Substitutions in a nanobody designed against Alicyclobacillus YlbF

Target, the YlbF regulator from Alicyclobacillus, or possibly one domain of it: MDRNQLLVQASELADLIAESEEAAAYREAQARLAANREASALLRQFRELREQVGEFQARKVPPLHYRHLLEQADALLSELHRIPDVQSFEMAEKRLNDLLDAVTARLSAAIAEPPQNV

Starting nanobody: QVQLQESGGGVVGPGGSLRLACAFSGRVRRVNPMAWFRQTPGEERDFVAAISRSGRSTSYGDFVEGRFTITRDNAKNTVNLQMNFLKPEDTADYYCAAEAETGLLGYSTYWGQGTQVTVSS

Co-folded model of the target and the binder:
Amino acid sequence: MDRNQLLVQASELADLIAESEEAAAYREAQARLAANREASALLRQFRELREQVGEFQARKVPPLHYRHLLEQADALLSELHRIPDVQSFEMAEKRLNDLLDAVTARLSAAIAEPPQNV
Amino acid sequence: QVQLQESGGGVVGPGGSLRLACAFSGRVRRVNPMAWFRQTPGEERDFVAAISRSGRSTSYGDFVEGRFTITRDNAKNTVNLQMNFLKPEDTADYYCAAEAETGLLGYSTYWGQGTQVTVSS
């Protein structure tokens, strides 16, 4: 089996993953989160604060000069975690990541074992 | 696993130039600030340069003295460091660092493995 055939098999695996229950739940949760105006507004604010914090950190500004931004980011994080659509998305994301980790683990295990015929 | 990868290091004479590049090895979500640091054996890492996500805000360590320029390409999630008028004192391992989203609300700092710059006298 050549390299191109191997990549075809990998593409078929990707299609199966995309059709999985985990991937479907992830896409549904993503769509519900995107349609949630409260969550979307808070997410935009949180991302803007993270950008500002990151810019201060990249410039090595002492944390005392932007402590108020850190406190605001923590408050927004707490508000976001109370929203059911945010909670559902985080759960769906974890389930999908667990599936992908299991796939990766199986591939790693196959490399560690000699090929065997049935 | 996604990793930061540096490239462009090498050996150059005094007054020479090198262009370092740093990129993620795979797909990443939103990438916030990116930065360069350098380290000589037995010492702590020194700050070299940083650039905001928009690319509009940059900062440099005092020793740069206008000789280096940091830029980024957000379409490729890469950062470059143009180093001009290199001195033997610039000899070091150069590391890039970046902050990127790991999930809806998660962020992590990534470090590259480093690229050696040697300025021979």
């Amino acid at each position: 089996m050549d390299r191109n055939q191997l990549l075809v098999q990998a593409s078929e695996l990707a299609d199966l993953i995309a059709e999985s229950e985990e991937a479907a739940a992830y896409r549904e949760a993503q769509a519900r989160l995107a349609a949630n105006r409260e969550a979307s507004a808070l997410l935009r604010q949180f991302r803007e604060l993270r950008e500002q914090v990151g810019e201060f950190q990249a410039r090595k500004v002492p944390p005392l000069h932007y402590r108020h931004l850190l406190e605001q980011a923590d408050a927004l994080l707490s508000e976001l975690h109370r929203i059911p659509d945010v909670q559902s998305f985080e759960m769906a994301e974890k389930r999908l990541n667990d599936l992908l980790d299991a796939v990766t683990a199986r591939l790693s295990a196959a490399i560690a074992e000699p090929p065997q015929n049935v | 696993q996604v990793q930061l990868q540096e490239s462009g290091g090498g050996v150059v004479g005094p007054g020479g130039s090198l262009r370092l590049a740093c990129a993620f090895s795979g797909r990443v979500r939103r990438v916030n600030p990116m930065a360069w640091f350098r380290q000589t054996p037995g010492e702590e890492r020194d700050f070299v340069a940083a650039i905001s996500r928009s690319g509009r805000s940059t900062s440099y360590g005092d020793f740069v003295e206008g000789r280096f320029t940091i830029t980024r390409d957000n379409a490729k999630n890469t950062v470059n460091l143009q180093m001009n008028f290199l001195k033997p004192e610039d000899t070091a391992d150069y590391y890039c660092a970046a902050e990127a989203e790991t999930g809806l609300l998660g962020y992590s700092t990534y470090w590259g493995q480093g690229t050696q710059v040697t300025v021979s006298s």

The site is almost entirely helical. It includes a hydrophobic patch (Leu33, Leu43, Phe46, Leu77, Leu80, Phe89), the basic Arg47 and Arg50, and an acidic stretch (Glu48, Glu51, Glu55). The starting nanobody meets it with all three CDR loops and some framework. Both chains are numbered sequentially, not by an antibody scheme. Every structure and outcome here comes from a prediction model, and none from an experiment.

Trial 1 makes G103T in CDR3, where the glycine only grazes the target's Glu93. The predicted effect is positive, and the variant becomes the running best. Thr103 packs against Glu93, so a small side chain probably fills space that glycine leaves empty. Elsewhere, the binder's Ala35 gains contact with the target's Ala58, and its Ser52 loses contact with Glu55.

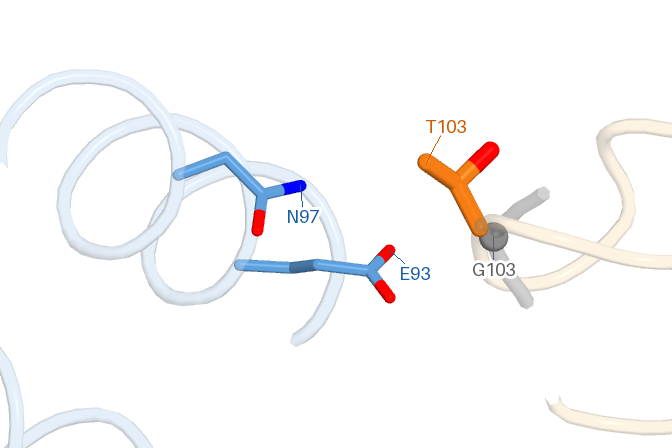
G103T beside the target's Glu93 and Asn97, with the old side chain gray, the new one orange and target residues blue. The close-ups each come from a single predicted structure, whose polar contacts are dashed; some don't hold up in repeat predictions, and the text doesn't count them.

Trial 2 makes P33I in CDR1, replacing a proline that rests on the target's Gly54 and Glu55. The variant is superior by the score and is carried forward. Ile33 packs on the target's Gln57 and Ala58, perhaps because a longer hydrophobic side chain reaches more of the helix. The binder's Ser52 regains Glu55, with a hydrogen bond, Ala35 loses Ala58, and framework contact with the target's Lys60 passes from Phe37 to Phe47.

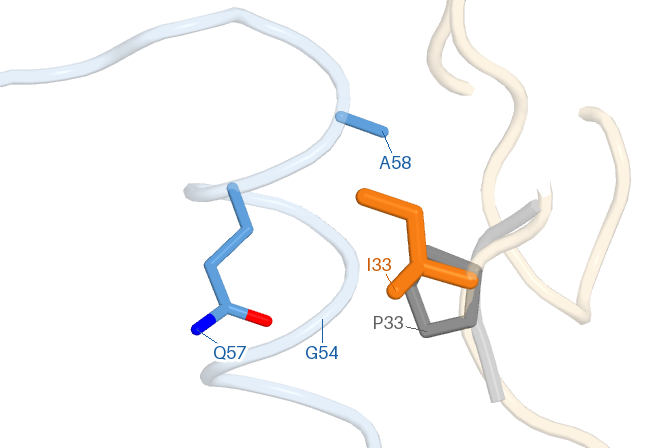
P33I with the target's Gly54, Gln57 and Ala58, the old binder laid onto the new pose.

Trial 3 combines S57R in CDR2 with T109R in CDR3. Ser57 packs and hydrogen-bonds with the target's Glu55 and Arg59, while Thr109 has no consistent partner. The pair is predicted to stabilize the complex, and both are kept. Arg57 forms salt bridges with the target's Glu48, Glu51 and Glu55, and Arg109 hydrogen-bonds to its Gln57. CDR1 also rearranges: Arg27 and Arg29 gain hydrogen bonds to the target's Asn97 and Tyr26, respectively, while Arg30 loses its bridge to Glu51 and Ile33 leaves Gln57 and Ala58. A positive charge plausibly suits the acidic stretch, but this trial cannot divide the credit between the substitutions.

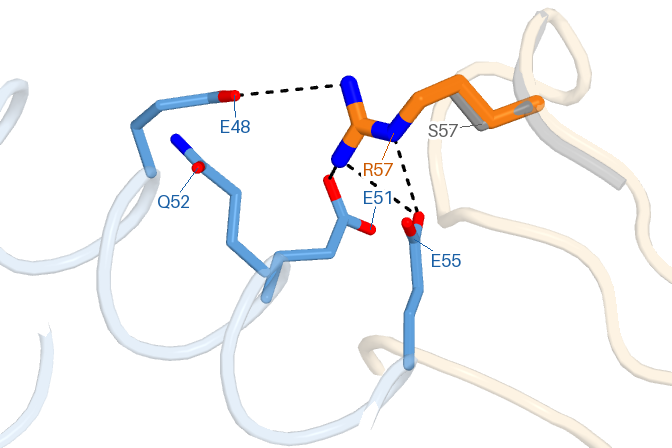
S57R with the target's Glu48, Glu51, Gln52 and Glu55, the old binder laid onto the new pose.

Trial 4 makes R56Y, at a CDR2 position with no lasting contact with the target. The substitution is predicted to be harmless but brings no gain, so the running best keeps Arg56. The tyrosine finds no partner either, which probably explains why such different side chains fare alike.

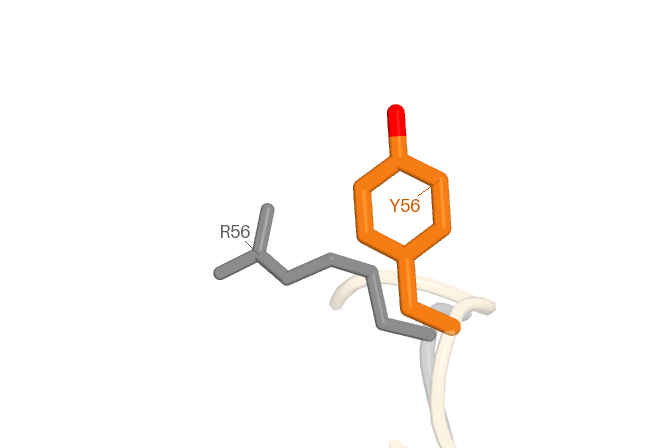
R56Y, with no target residue close enough to be drawn.

Trial 5 makes R29F in CDR1. Arg29 hydrogen-bonds to the target's Tyr26, packs on Phe89 and forms a salt bridge with Glu93, though it also lies near the like-charged Arg47. The result is a predicted loss, and the arginine stays. Phe29 packs on Phe89 and Glu93 but makes neither polar interaction. Those bonds appear to be worth more than relief from the nearby positive charge.

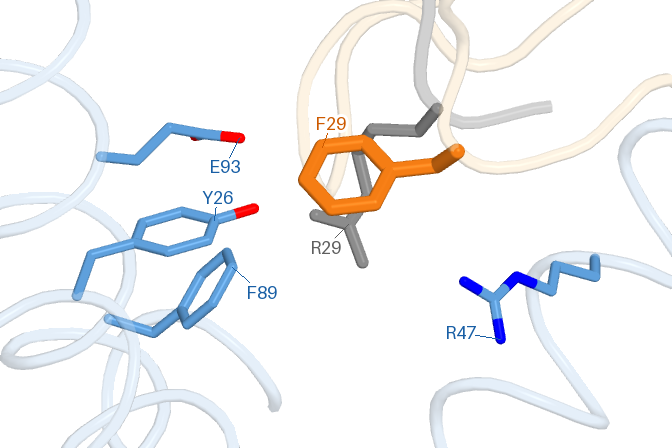
R29F among the target's Tyr26, Arg47, Phe89 and Glu93.

Trial 6 pairs T103N with L105N in CDR3. Thr103 lies against the target's Glu93, and Leu105 sits among its Phe46, Leu77, Leu80 and His81. The predicted effect is strongly negative, and neither is kept. The model can no longer place the binder with confidence, so there are no new contacts to read. A polar amide in the leucine's hydrophobic surroundings is a likely cause, though the two substitutions are not separated here.

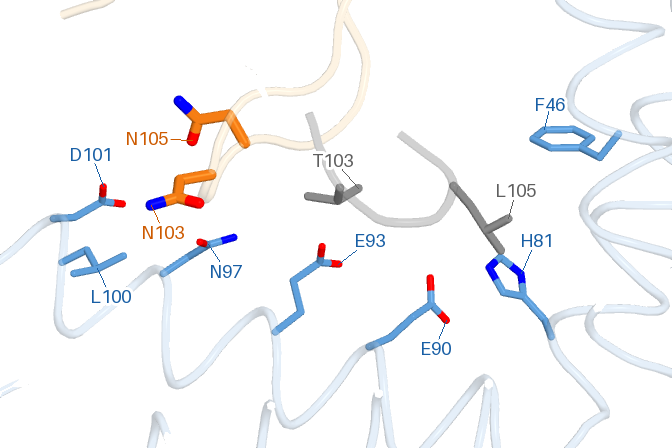
L105N and T103N laid onto the earlier design's pose, with target residues including Phe46, His81 and Glu93.

Trial 7 makes N32V in CDR1, where the asparagine just brushes the target's Glu51. This is predicted to be helpful, and the variant becomes the running best. Val32 packs on Glu51, and the neighboring Ile33 now does too. The binder's Phe37 regains the target's Lys60, while its Tyr107 loses Phe46. Valine may suit this spot because the carbon stem of a glutamate offers a nonpolar surface.

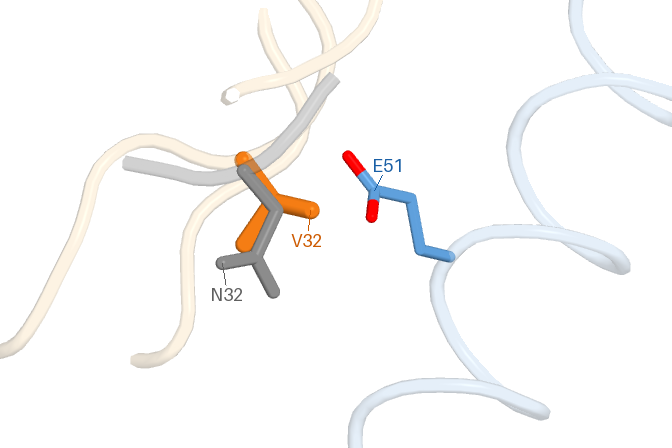
N32V next to the target's Glu51.

Trial 8 makes Y107V in CDR3, replacing a tyrosine that lies against the target's Arg50. The variant is far inferior by the score and is dropped. Valine still touches Arg50, but the salt bridge between that arginine and the binder's Glu99 disappears. The tyrosine ring may hold Arg50 in position for the bridge, which a short side chain would do poorly.

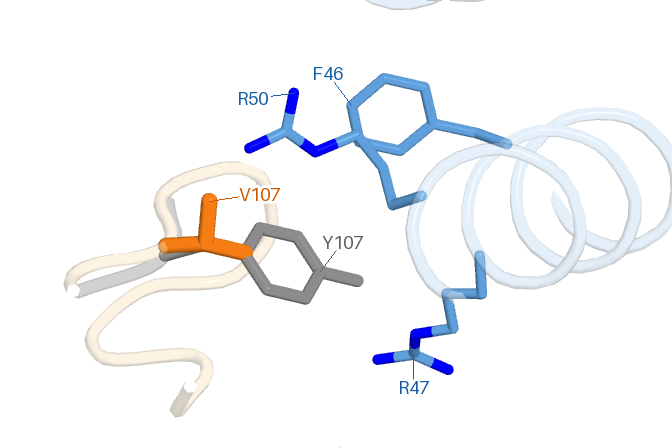
Y107V with the target's Phe46, Arg47 and Arg50.

Trial 9 makes Y107R, exchanging the same ring on the target's Arg50 for a long, charged side chain. A large predicted loss follows, and Tyr107 stays. Arg107 packs on Arg50 but brings like charges together, and the Glu99 bridge again breaks. At the target's Arg47, the binder's Glu101 gains packing and its Arg30 loses it. Length evidently does not replace the ring, and repulsion probably adds to the cost.

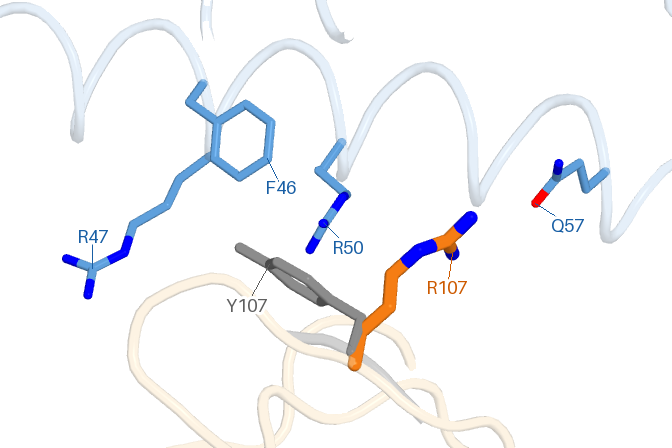
Y107R with the target's Phe46, Arg47, Arg50 and Gln57.

Trial 10 makes Y107I, putting a branched hydrophobic residue where the tyrosine meets the target's Arg50. It is predicted to destabilize the complex greatly and is not kept. Isoleucine maintains contact with Arg50, yet the binder loses both the Glu99 bridge and the packing of Arg30 on the target's Arg47. Hydrophobic contact alone seems insufficient here.

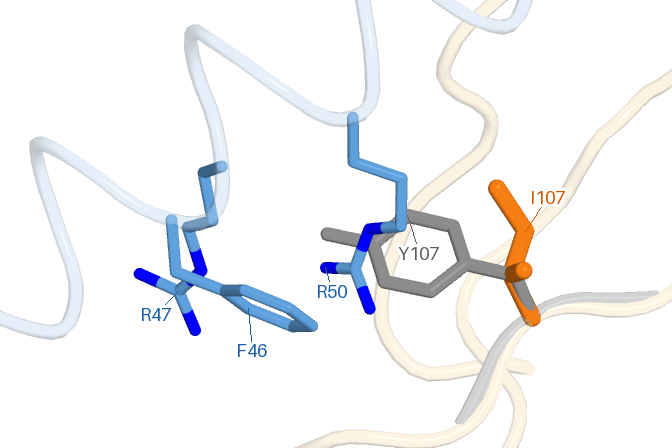
Y107I with the target's Phe46, Arg47 and Arg50.

Trial 11 makes Y107H, offering the target's Arg50 a smaller aromatic ring in place of the tyrosine's. The predicted effect is negative, though milder than with valine, arginine or isoleucine, and the running best is unchanged. His107 packs on Arg50, and the Glu99 bridge survives. This supports the idea that a flat ring steadies the arginine, with tyrosine's broader face perhaps doing it better.

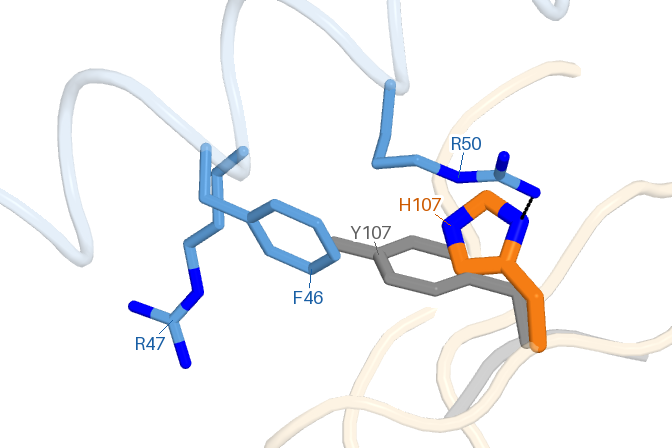
Y107H with the target's Phe46, Arg47 and Arg50.

Trial 12 makes R57H in CDR2, where the arginine bridges to the target's Glu48, Glu51 and Glu55. The substitution is predicted to be harmful and is dropped. Histidine makes only glancing contact with Glu55, and the binder's Ile33 loses Glu51. Being shorter and mostly uncharged, histidine probably cannot engage the acidic stretch as arginine does.

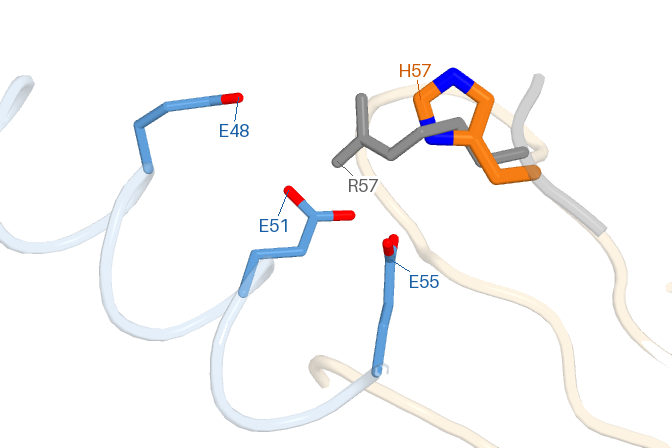
R57H facing the target's Glu48, Glu51 and Glu55.

Trial 13 makes R57S, returning that salt-bridging arginine to the starting serine while keeping Arg109. The variant is inferior by the score, so Arg57 remains. Serine packs and hydrogen-bonds with the target's Glu55, but the salt bridges are gone. The binder's Ile33 and Arg53 also lose contacts with Glu51, and its Arg30 with Arg47. This reversal shows that Arg57 contributes to the prediction in its own right, most likely through charge and reach.

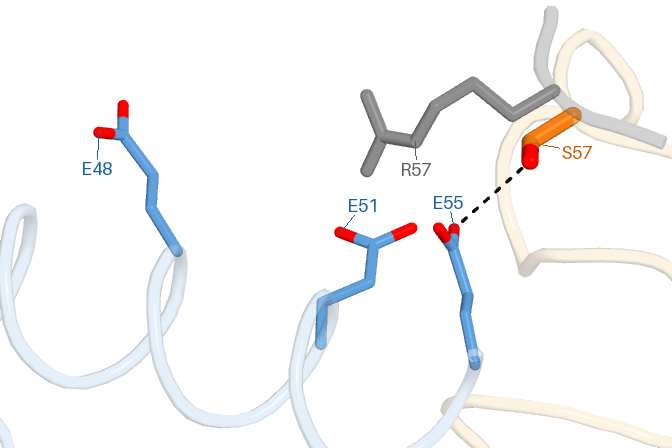
R57S facing the target's Glu48, Glu51 and Glu55.

Trial 14 combines I33V with Y107L. Ile33 covers the target's Glu51, Gly54 and Glu55, and Tyr107 rests on its Arg50. Together they give a large predicted loss, and neither is carried forward. Val33 retains only Gly54. Leu107 touches Arg50, and the binder's Leu105 gains a backbone hydrogen bond to it, but the Glu99 bridge is lost. That resembles the other nonaromatic residues at 107, so the leucine may account for much of the loss, although neither substitution is tested alone.

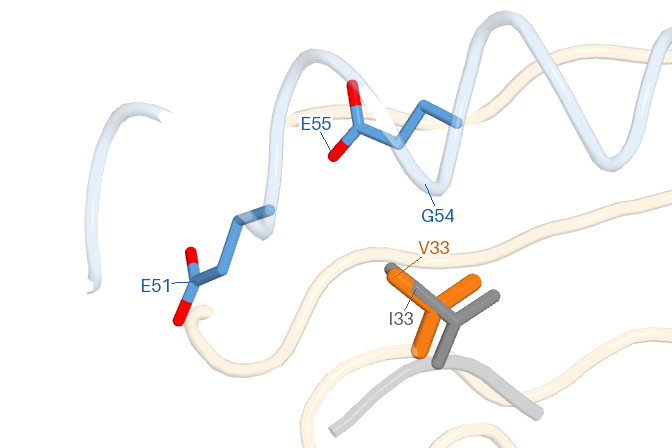
I33V with the target's Glu51, Gly54 and Glu55.

Trial 15 makes E101K in CDR3, reversing the charge of a residue that forms a salt bridge with the target's Arg47. The predicted effect is strongly negative, and Glu101 stays. No reliable binding pose emerges. Lysine would presumably turn attraction into repulsion, at an arginine that already has the binder's Arg29 and Arg30 nearby.

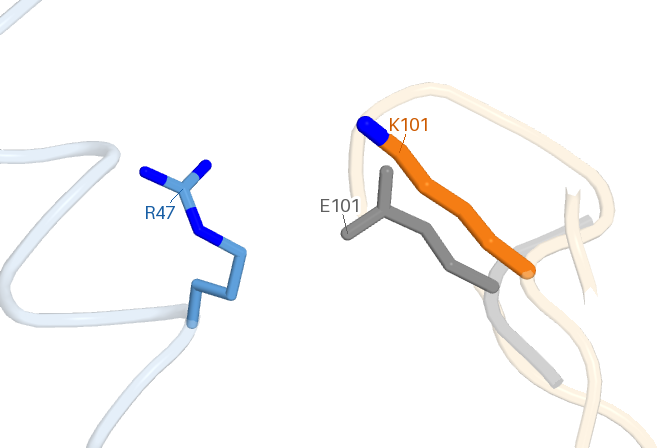
E101K beside the target's Arg47.

Trial 16 makes L105N alone, changing the leucine that nestles among the target's Phe46, Leu77, Leu80 and His81. It is predicted to be very harmful and is discarded. As in trial 6, the binder's placement becomes uncertain, so this substitution is enough to produce that effect without T103N. Asparagine is close to leucine in size, which suggests that the pocket depends on a nonpolar side chain.

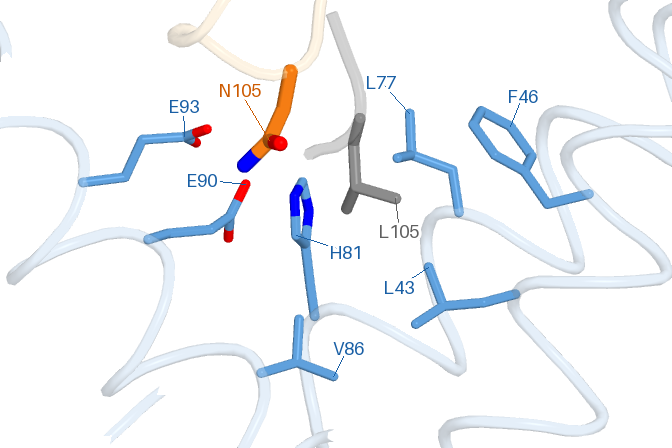
L105N laid onto the earlier design's pose, with target residues including Leu43, Phe46, Leu77 and His81.

Trial 17 pairs R30Q in CDR1 with T103R in CDR3. Arg30 packs on the target's Arg47 despite their like charges, and Thr103 packs on its Glu93. The variant is far inferior by the score, and both are dropped. The binder shifts, leaving Gln30 without a steady partner and Arg103 only skimming the target's Tyr26, Glu93 and Leu96. The binder's Arg27, Arg29 and Ile33 lose contacts with Leu100, Tyr26 and Gly54, respectively. Arginine may be too bulky for position 103, but either substitution could be responsible.

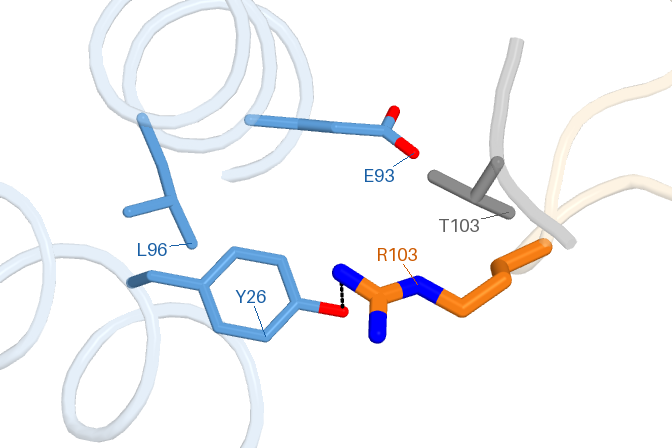
T103R with the target's Tyr26, Glu93 and Leu96, the old binder laid onto the new pose.

Trial 18 makes L104K in CDR3. Leu104 packs on the target's Leu33, Leu43 and Phe89 and has a backbone hydrogen bond with Glu93. The substitution is predicted to destabilize the complex severely, and the leucine stays. The model finds no pose it can trust, probably because a charge is costly to bury among these hydrophobic residues.

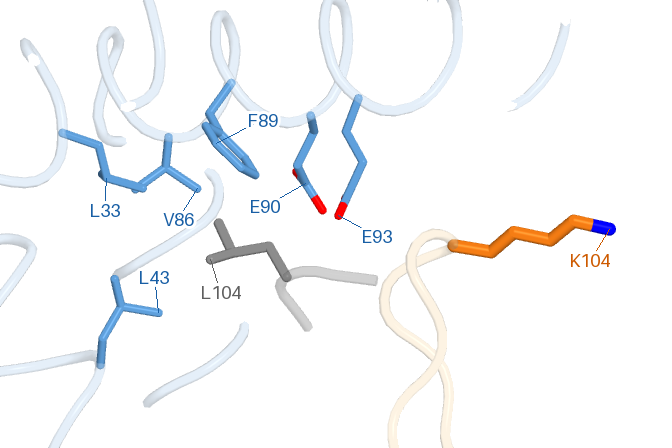
L104K laid onto the earlier design's pose, with target residues including Leu33, Leu43, Phe89 and Glu93.

The best design overall is the one from trial 7, carrying N32V, P33I, S57R, G103T and T109R. It is far superior to the start by the score, and its interface is predicted with confidence.

Final nanobody: QVQLQESGGGVVGPGGSLRLACAFSGRVRRVVIMAWFRQTPGEERDFVAAISRSGRRTSYGDFVEGRFTITRDNAKNTVNLQMNFLKPEDTADYYCAAEAETTLLGYSRYWGQGTQVTVSS

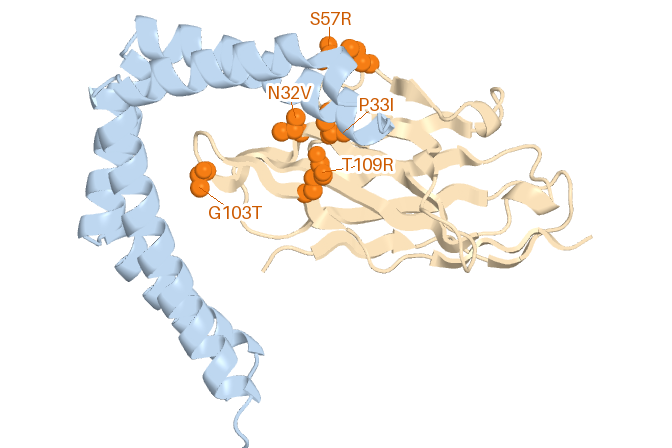
The whole final complex, with the target pale blue, the binder pale orange and side chains that differ from the start as orange spheres.

Against this target, the predictions favor a hydrophobic CDR3 anchor surrounded by matched charges. The binder's Leu104 and Leu105 fill the nonpolar patch, while its Glu101 and Glu99 pair with the target's Arg47 and Arg50. Position 107 is best served by an aromatic ring against Arg50, with tyrosine preferred to histidine. Arginine is favored at binder position 57, facing the target's Glu48, Glu51 and Glu55, and at 29, facing its Tyr26 and Glu93. Modest packing side chains also help: Val32 and Ile33 along the helix bearing Glu51, and Thr103 against Glu93. Position 56 appears tolerant, and the value of Arg109 is unresolved, as it is never changed alone and has no steady contact in the final model.

The predictions argue against polar or charged residues at binder positions 104 and 105, a positive charge at 101, nonaromatic residues at 107, and giving up the salt bridges at 29 and 57.